The target is an HTH luxR-type domain-containing protein from Micromonospora: MTAPAAQAPAVEISPTDLRALRFLAAGYTVRQTGTRLGLTGSAIAMRLLRMREHIGATTNAHAIAIAVRTGQLDLTETTR

The starting binder is an antibody Fv, a pair of heavy-chain and light-chain variable domains: VH: QVQLVQSGAELKKPGSSVKVSCKASGYSLTNRIINWVKQAPGQGLEWIGRILALNGSTHYNQDFKDKATLTVDKSTNTAYMELSSLRSEDTAVYYCARQVSHSLRDWGQGTLVTVSS VL: DIQMTQSPSTLSASVGDRVTITCKASENVGFRLSWYQQKPGKAPKLLIYGASLGQTGVPSRFSGSGSGTDFTLTISSLQPDDFATYYCGQLSLYSGTFGQGTKVEVK

Here is the predicted structure of the unmutated complex.
Amino acid sequence: MTAPAAQAPAVEISPTDLRALRFLAAGYTVRQTGTRLGLTGSAIAMRLLRMREHIGATTNAHAIAIAVRTGQLDLTETTR
Amino acid sequence: QVQLVQSGAELKKPGSSVKVSCKASGYSLTNRIINWVKQAPGQGLEWIGRILALNGSTHYNQDFKDKATLTVDKSTNTAYMELSSLRSEDTAVYYCARQVSHSLRDWGQGTLVTVSS
Amino acid sequence: DIQMTQSPSTLSASVGDRVTITCKASENVGFRLSWYQQKPGKAPKLLIYGASLGQTGVPSRFSGSGSGTDFTLTISSLQPDDFATYYCGQLSLYSGTFGQGTKVEVK
């Protein structure tokens, strides 16, 4: 078997982190996002930091943009 | 409203190839992930691979690496899967499906490809 | 590669029964687990994503649970429309695997 195709693979964002990004994109604060995920404010903040480091994002907004551009997050679903 | 409409059934001879189309309506494929799934008669679902329409990045199930080629034509909002060197075991219904997060949310209606001599 | 093993392969049940289907992954898939329903001649339909989140329009009698390697789909009170084949599936950008399916049929 050979290496994956020549195109570089996209950096994967976990399901929990994608849920977090969807809440942030909907206008929730980090604390509010944590509440919806059953996490403390400090736990969600640290989780988002680790996610940003993993995917090379500098801000949560940058992370949202990466997720949307790669198709991992769809902000147009189920609306209206 | 969101729909994936696949091309019609194909009857092919061994050794030939087939290109199945999957046209999206109700949304643009540009920032979407399209997956392809095989279901042989009376069998379960088998993942073929996926394509990120943004840049054409693909990843294949190793069993299909030398069988399937996935492409997207953004100008016609259509994803394609080409199967090469067809054999009788390639007879199956083939689905395209749009991925959201880590699930296949919108499915095409399926395309029956029959390979027989 | 990740193997997904469903149990049981076939299940006979009556309307009103509580139905439980399990799915085991050969390695940790976190919450990247979905459940699909398929009726003969039709494409699969997403029921549960993220292991436990109900897709829009799916009746509340369908629920999912689990994380990591062990997952369960539960139908709390089986309805006539629920006789179908159910698949679990794990999916990432680099891997996708379905269980072999569980046919839920009339007892």
């Amino acid at each position: 078997m050979t290496a994956p195709a020549a195109q570089a693979p996209a950096v994967e964002i976990s399901p929990t982190d994608l849920r977090a990004l969807r809440f942030l994109a909907a206008g929730y604060t980090v604390r509010q996002t944590g509440t919806r995920l059953g996490l403390t404010g400090s736990a969600i903040a640290m989780r988002l930091l680790r996610m940003r480091e993993h995917i090379g994002a500098t801000t949560n907004a940058h992370a949202i943009a990466i997720a949307v551009r790669t198709g991992q997050l769809d902000l147009t679903e189920t609306t209206r | 409203q969101v729909q994936l409409v696949q091309s019609g059934a194909e009857l092919k001879k061994p050794g030939s190839s087939v290109k199945v189309s999957c046209k999206a309506s109700g949304y643009s494929l540009t920032n979407r992930i399209i997956n392809w799934v095989k279901q042989a008669p009376g069998q379960g679902l088998e993942w073929i691979g996926r394509i990120l329409a943004l840049n054409g990045s693909t990843h294949y199930n190793q069993d299909f690496k030398d069988k399937a080629t996935l492409t997207v034509d953004k100008s016609t909002n259509t994803a394609y899967m080409e199967l090469s060197s067809l054999r009788s075991e390639d007879t199956a219904v083939y689905y395209c499906a749009r991925q959201v997060s880590h699930s296949l949310r919108d499915w095409g209606q399926g395309t029956l490809v029959t390979v027989s001599s | 590669d990740i193997q997904m093993t469903q149990s049981p392969s076939t299940l006979s049940a009556s309307v009103g029964d509580r139905v439980t289907i399990t799915c085991k992954a050969s390695e940790n898939v976190g919450f990247r687990l979905s459940w699909y329903q398929q009726k003969p001649g039709k494409a699969p339909k997403l029921l549960i994503y993220g292991a436990s989140l109900g897709q829009t329009g799916v009746p509340s009698r369908f629920s999912g649970s689990g994380s990591g390697t062990d997952f369960t789909l539960t139908i709390s009170s089986l309805q006539p429309d629920d006789f179908a084949t159910y698949y679990c599936g794990q999916l990432s950008l680099y891997s996708g695997t379905f269980g072999q399916g569980t046919k839920v049929e009339v007892k």

The site joins two stretches of the target. One runs from a loop around Ala10 and Glu12 into a helix bearing Pro15, Arg19 and Arg22. The other leaves a helix at Arg69 and Thr70 and continues as a loop through Gln72 to the acidic Asp74 and Glu77.

Residues are numbered sequentially along each chain, without an antibody numbering scheme. Each mutant is built on and compared with the reference, the best design up to that point. All structures and outcomes here are computed predictions, plausible but untested by experiment.

## Aspartate in CDR-H3

What does heavy-chain Ser101Asp do to the starting design? It ranks far better and becomes the reference. Aspartate keeps serine's backbone hydrogen bond with target Gln72 and adds a salt bridge to target Arg22, which probably outweighs having the like-charged target Glu77 nearby. Elsewhere, heavy-chain Asn31 gains a hydrogen bond to the backbone of target Arg69, and heavy-chain Val100 settles against target Leu73.

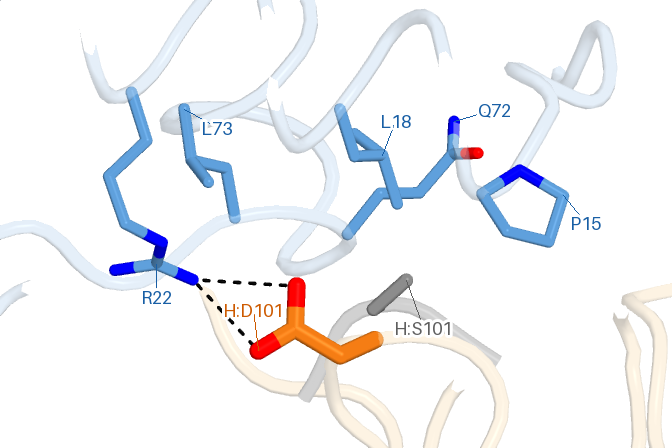
Heavy-chain Ser101Asp, with the old side chain in gray, the new one in orange, and target Pro15, Leu18, Arg22, Gln72 and Leu73 in blue. The close-ups each come from a single predicted structure, whose polar contacts are dashed; the discussion ignores those that don't recur across predictions.

## Proline in CDR-H3

How does heavy-chain Arg105Pro fare? The modelled interaction gets much weaker. The arginine lies against target Glu77 and forms a salt bridge with it, whereas the mutant cannot be placed reliably. Proline has no charge and restricts the backbone, and either could contribute.

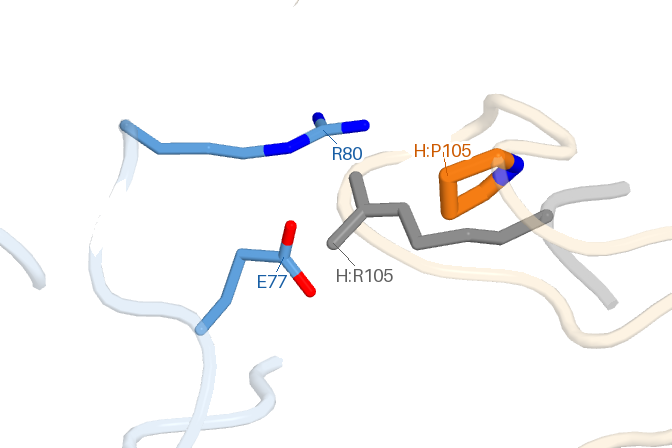
Heavy-chain Arg105Pro with target Glu77 and Arg80.

## Proline in CDR-L3

What about light-chain Leu93Pro? This swap is predicted to be very harmful. Leucine nestles among target Ala10, Glu12 and Gln72, and its backbone hydrogen-bonds to that glutamate. The mutant's position is uncertain, but proline's ring plausibly disturbs both the side-chain fit and the backbone.

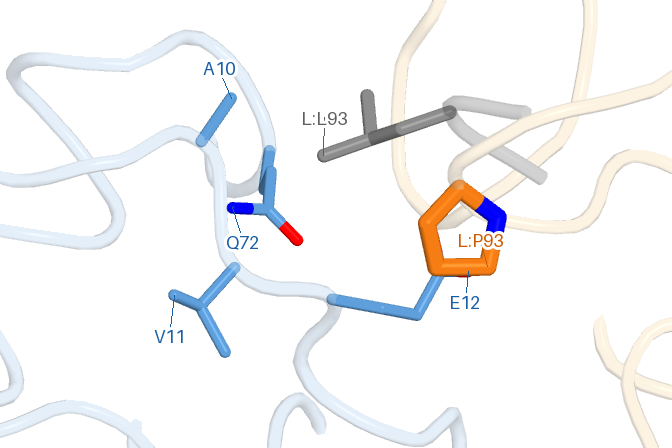
Light-chain Leu93Pro overlaid on the reference pose, with target Ala10, Val11, Glu12 and Gln72.

## Valine in CDR-H2

Does heavy-chain Leu52Val make a difference? Yes, it ranks far worse. The leucine only grazes target Ala10 and Thr70, and the shorter valine leaves no dependable complex to inspect. Such light contacts do not explain so large a drop.

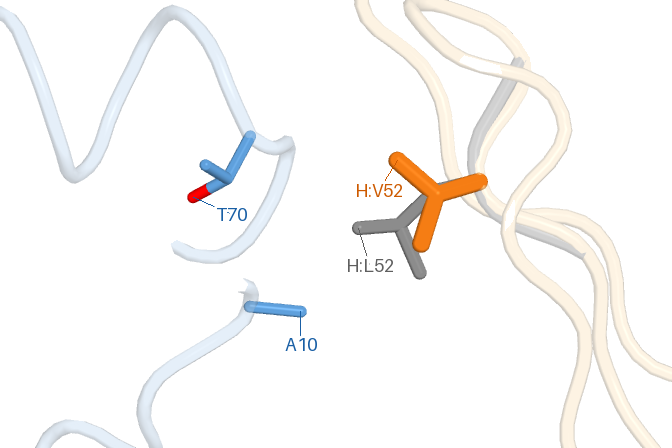
Heavy-chain Leu52Val overlaid on the reference pose, with target Ala10 and Thr70.

## Swaps in CDR-H1, H2 and L3

What happens when heavy-chain Asn31Ile/Leu54Thr joins light-chain Leu91Arg? The predicted interaction weakens sharply. In the reference, both heavy-chain residues rest on target Arg69, the asparagine also hydrogen-bonding to its backbone, while light-chain Leu91 brushes target Glu12. With three swaps and an unresolved arrangement, the cause cannot be singled out.

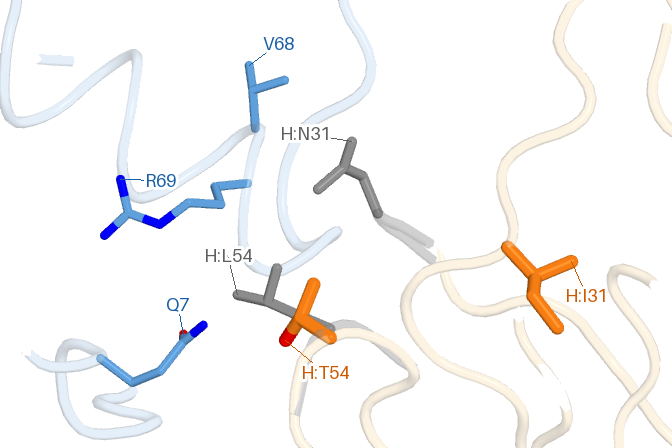
Heavy-chain Asn31Ile/Leu54Thr overlaid on the reference pose, with target Gln7, Val68 and Arg69.

## Asparagine in CDR-L1

Where does light-chain Phe31Asn rank? Far below the reference. Asparagine still meets target Pro15 and adds a hydrogen bond to target Thr16, but heavy-chain Asn31 and Val100 lose their contacts with target Arg69 and Leu73, respectively. Aromatic rings stack well against proline, and a small amide is probably a poor substitute.

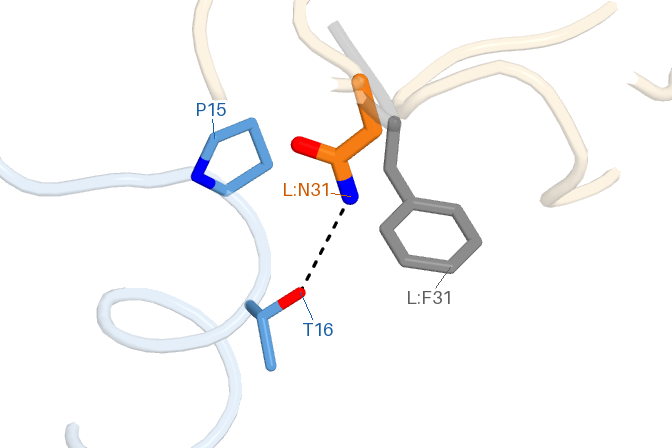
Light-chain Phe31Asn with target Pro15 and Thr16.

## Swaps in CDR-H3, L2 and L3

What comes of heavy-chain Arg98Trp with light-chain Thr56Pro/Leu93Ile? The combination is predicted to do substantial harm. Heavy-chain Arg98 forms salt bridges with target Asp74 and Glu77, which tryptophan cannot do. Light-chain Thr56 has no consistent partner, while isoleucine changes the branching of the well-packed light-chain Leu93. Lost charge pairing is a reasonable suspect, but the swaps are not separated and the mutant's placement is unreliable.

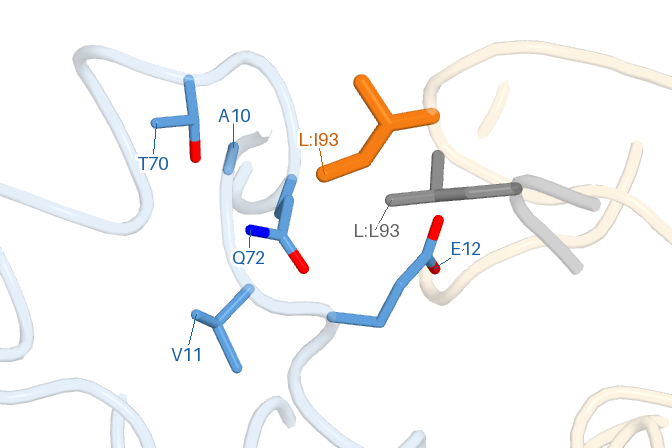
Light-chain Leu93Ile with target Ala10, Val11, Glu12, Thr70 and Gln72.

## Histidine in CDR-H2

How does heavy-chain Leu54His compare? It is predicted to be harmless, ranking about level, and the reference stays. Histidine leans on target Arg69 as leucine does, although heavy-chain Asn31 loses its hydrogen bond to that arginine's backbone. This contact seems to accept a polar ring as readily as an aliphatic side chain.

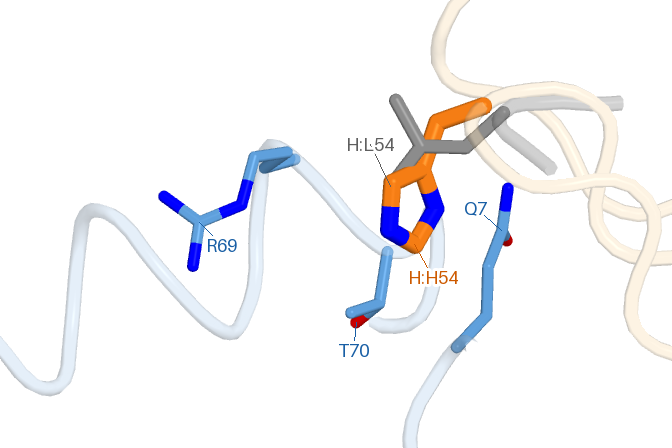
Heavy-chain Leu54His with target Gln7, Arg69 and Thr70.

## Tyrosine in CDR-L3

What is the effect of light-chain Leu93Tyr? The mutant ranks much worse. Leucine's fit against target Ala10, Glu12 and Gln72 gives way to a complex too uncertain to read. Since compact proline and bulky tyrosine both do poorly, this spot may depend on leucine's particular shape.

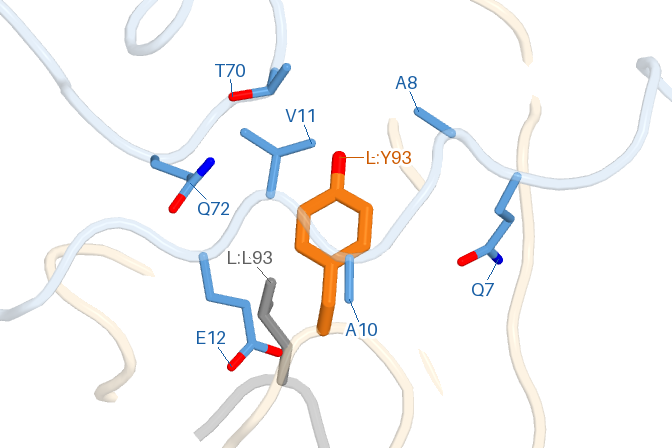
Light-chain Leu93Tyr with target residues including Ala10, Val11, Glu12 and Gln72.

## Asparagine in CDR-L3

And next door, light-chain Ser92Asn? The modelled interaction becomes far weaker. Serine makes only glancing contact with target Glu12, and the mutant has no trustworthy docking position. The contacts leave this result unexplained.

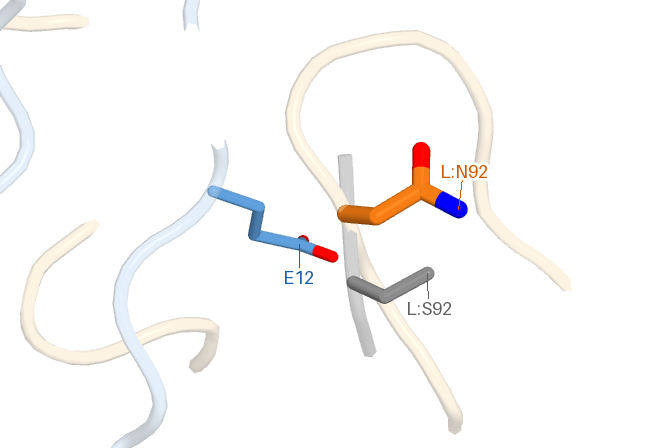
Light-chain Ser92Asn with target Glu12.

## A threonine and two lysines

How does heavy-chain Arg105Thr combine with light-chain Tyr49Lys/Leu53Lys? Together they rank far worse. Threonine cannot keep the salt bridge to target Glu77. Light-chain Leu53 lies against target Arg19, and light-chain Tyr49, in the framework, skims target Arg80, so lysines there could be repelled. These remain inferences, since the swaps come together and the new geometry is unclear.

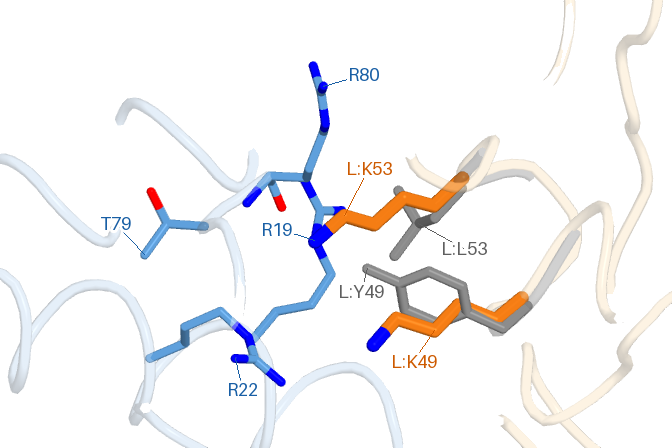
Light-chain Tyr49Lys/Leu53Lys overlaid on the reference pose, with target Arg19, Arg22, Thr79 and Arg80.

## Serine, aspartate and tyrosine

What if heavy-chain Asn31Ser/Asn55Asp accompanies light-chain Leu93Tyr? This set is predicted to be very harmful. The two asparagines contact target Arg69 and Gln7, respectively, and their replacements cannot be located with confidence. The tyrosine is damaging alone, and the heavy-chain swaps do not rescue it.

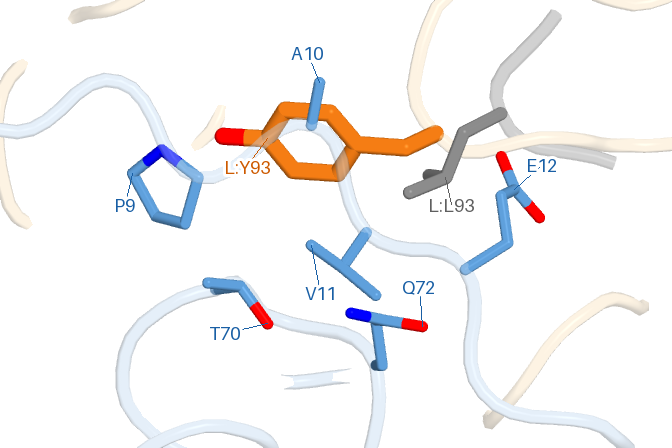
Light-chain Leu93Tyr with target Pro9, Ala10, Val11, Glu12, Thr70 and Gln72.

## Serine in CDR-H3

What follows from heavy-chain His102Ser? A much weaker modelled interaction. Histidine hydrogen-bonds to target Glu12 and the backbone of target Ile13 while fitting against target Ser14, Pro15 and Leu18. No reliable arrangement emerges with serine, which is probably too short to reach these partners.

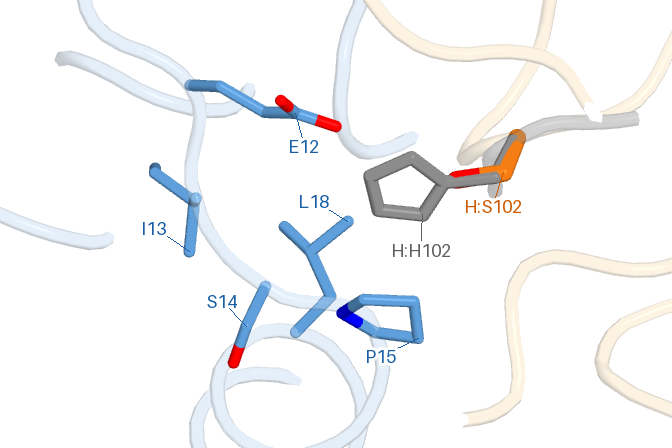
Heavy-chain His102Ser with target Glu12, Ile13, Ser14, Pro15 and Leu18.

## Alanine in CDR-H3

Does heavy-chain Val100Ala change the ranking? It is predicted to be helpful, and this mutant becomes the reference. Valine presses against target Leu73 and Asp74, whereas alanine just brushes target Gly71, Gln72 and Asp74. Heavy-chain Ser57 also picks up contact with target Gln7. A smaller side chain may ease crowding, though the contacts alone do not explain the gain.

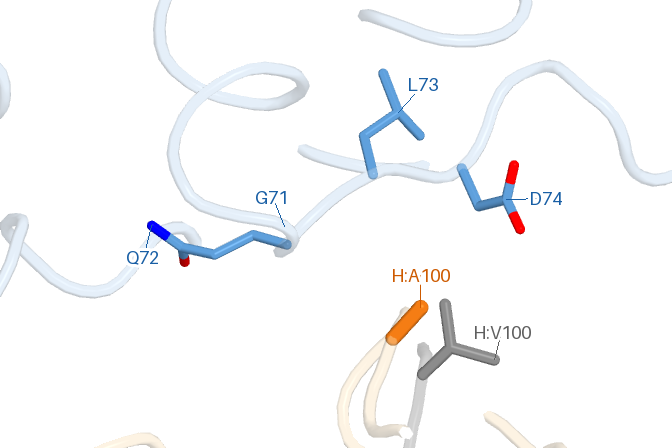
Heavy-chain Val100Ala with target Gly71, Gln72, Leu73 and Asp74.

## Phenylalanine in CDR-H3

How does heavy-chain His102Phe do? It ranks far worse than the new reference. Phenylalanine lies against target Glu12, Ser14, Pro15 and Leu18, and light-chain Arg32 gains contact with that proline, but histidine's hydrogen bonds to target Glu12 and Ile13 are gone. Taken with the serine mutant, this suggests the position needs both reach and hydrogen bonding.

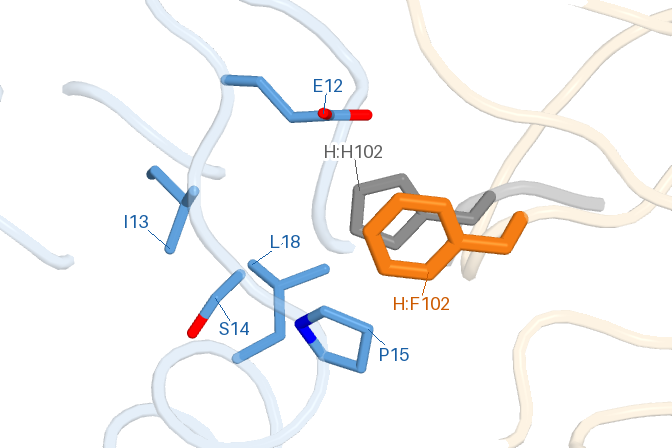
Heavy-chain His102Phe with target Glu12, Ile13, Ser14, Pro15 and Leu18.

## Glutamate in CDR-L2

What does light-chain Gly54Glu bring? The predicted interaction is about unchanged, and the swap is not kept. Glycine scarcely reaches target Arg80, and glutamate finds no lasting partner, suggesting a peripheral position. Elsewhere, light-chain Arg32 gains contact with target Pro15 while heavy-chain Ser57 leaves target Gln7.

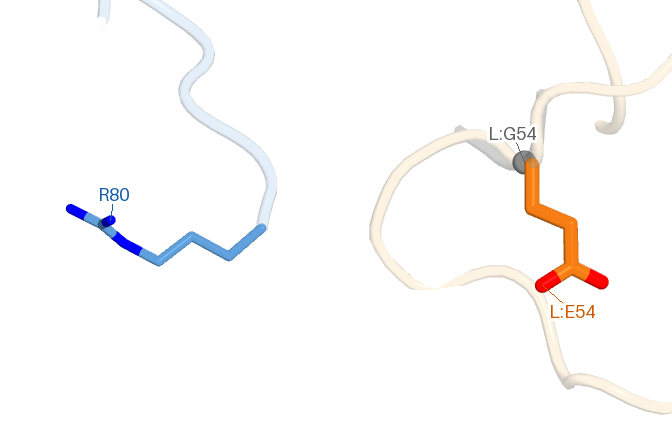
Light-chain Gly54Glu with target Arg80.

## Swaps in CDR-L1 and L2

What happens with light-chain Arg32Lys/Gly54Leu/Gln55Lys? The modelled interaction gets stronger, and all three swaps enter the reference. Where arginine only skims target Glu12 and Pro15, light-chain Lys32 forms a salt bridge with the first and rests on the second. Light-chain Leu54 has no regular contact, light-chain Lys55 now grazes target Glu77, and heavy-chain Leu52 closes onto target Ala10. The salt bridge is a plausible contributor, but no mutant isolates it.

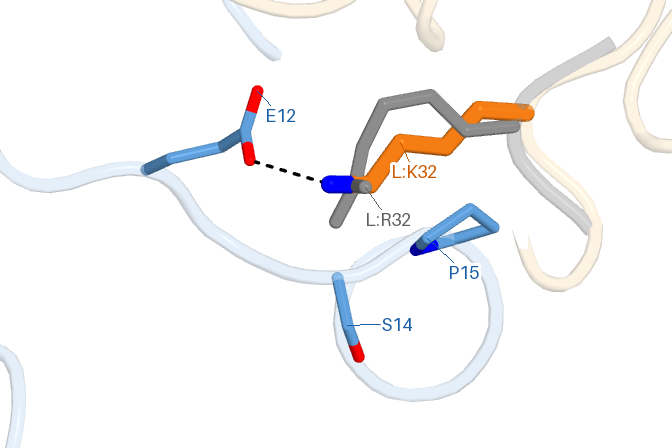
Light-chain Arg32Lys with target Glu12, Ser14 and Pro15.

## Swaps in CDR-H2 and L3

Where does heavy-chain Leu54Ala/Ser57Ile with light-chain Leu93Phe land? It ranks far worse. Alanine gives up the contact with target Arg69, while isoleucine meets target Pro9 more fully than serine does. Phenylalanine keeps leucine's contacts and adds target Val11. However, heavy-chain Ile33 leaves target Gln72, and target Glu77 loses its salt bridge with heavy-chain Arg98 and its packing with heavy-chain Arg105. Local gains seem to come at the expense of the wider fit, though no single swap can be blamed.

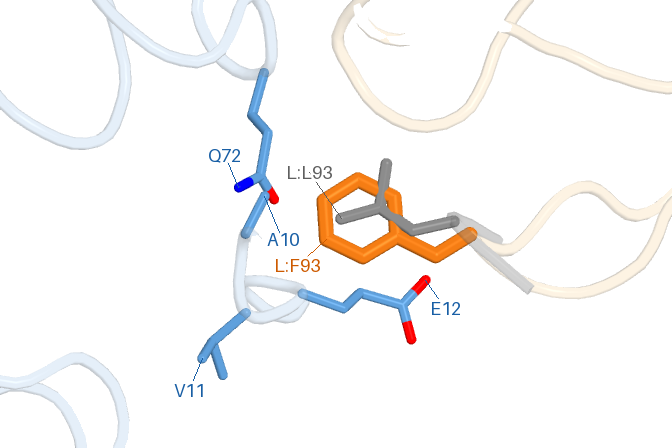
Light-chain Leu93Phe with target Ala10, Val11, Glu12 and Gln72.

## What this target wants

The best design carries heavy-chain Val100Ala/Ser101Asp and light-chain Arg32Lys/Gly54Leu/Gln55Lys. It ranks far better than the start, and its interface is predicted with confidence.

Its sequence is: VH: QVQLVQSGAELKKPGSSVKVSCKASGYSLTNRIINWVKQAPGQGLEWIGRILALNGSTHYNQDFKDKATLTVDKSTNTAYMELSSLRSEDTAVYYCARQADHSLRDWGQGTLVTVSS VL: DIQMTQSPSTLSASVGDRVTITCKASENVGFKLSWYQQKPGKAPKLLIYGASLLKTGVPSRFSGSGSGTDFTLTISSLQPDDFATYYCGQLSLYSGTFGQGTKVEVK

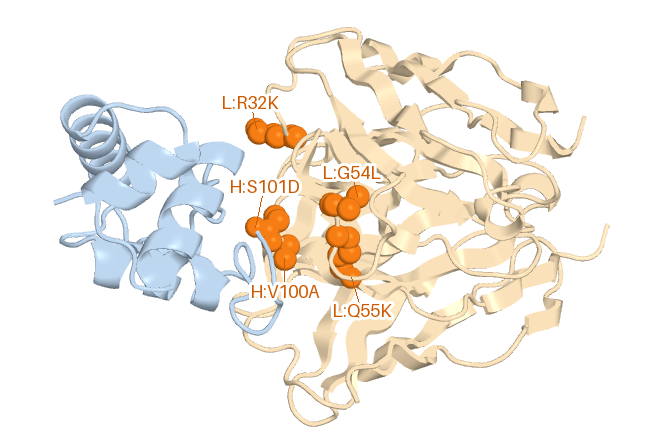
The whole final complex, with the target in pale blue, the binder in pale orange and side chains that differ from the start as orange spheres.

The predictions favor a binder that answers the target's charges. Heavy-chain Asp101 pairs with target Arg22, and heavy-chain Arg98 and Arg105 cover the acidic patch of target Asp74 and Glu77. Light-chain Lys32 pairs with target Glu12, although its benefit is seen only in company.

Around those charges, they favor specific shapes: an aromatic light-chain Phe31 on target Pro15, a hydrogen-bonding heavy-chain His102 at the backbone of target Ile13, and light-chain Leu93 between target Ala10, Glu12 and Gln72. Small alanine is preferred to valine at heavy-chain position 100, while either leucine or histidine at heavy-chain position 54 serves against target Arg69.

The predictions argue against proline at heavy-chain position 105, proline or tyrosine at light-chain position 93, and trading hydrogen bonds for hydrophobic bulk at heavy-chain position 102. They also favor keeping heavy-chain Leu52 and light-chain Ser92, where even modest swaps at faint contacts are predicted to cost a great deal.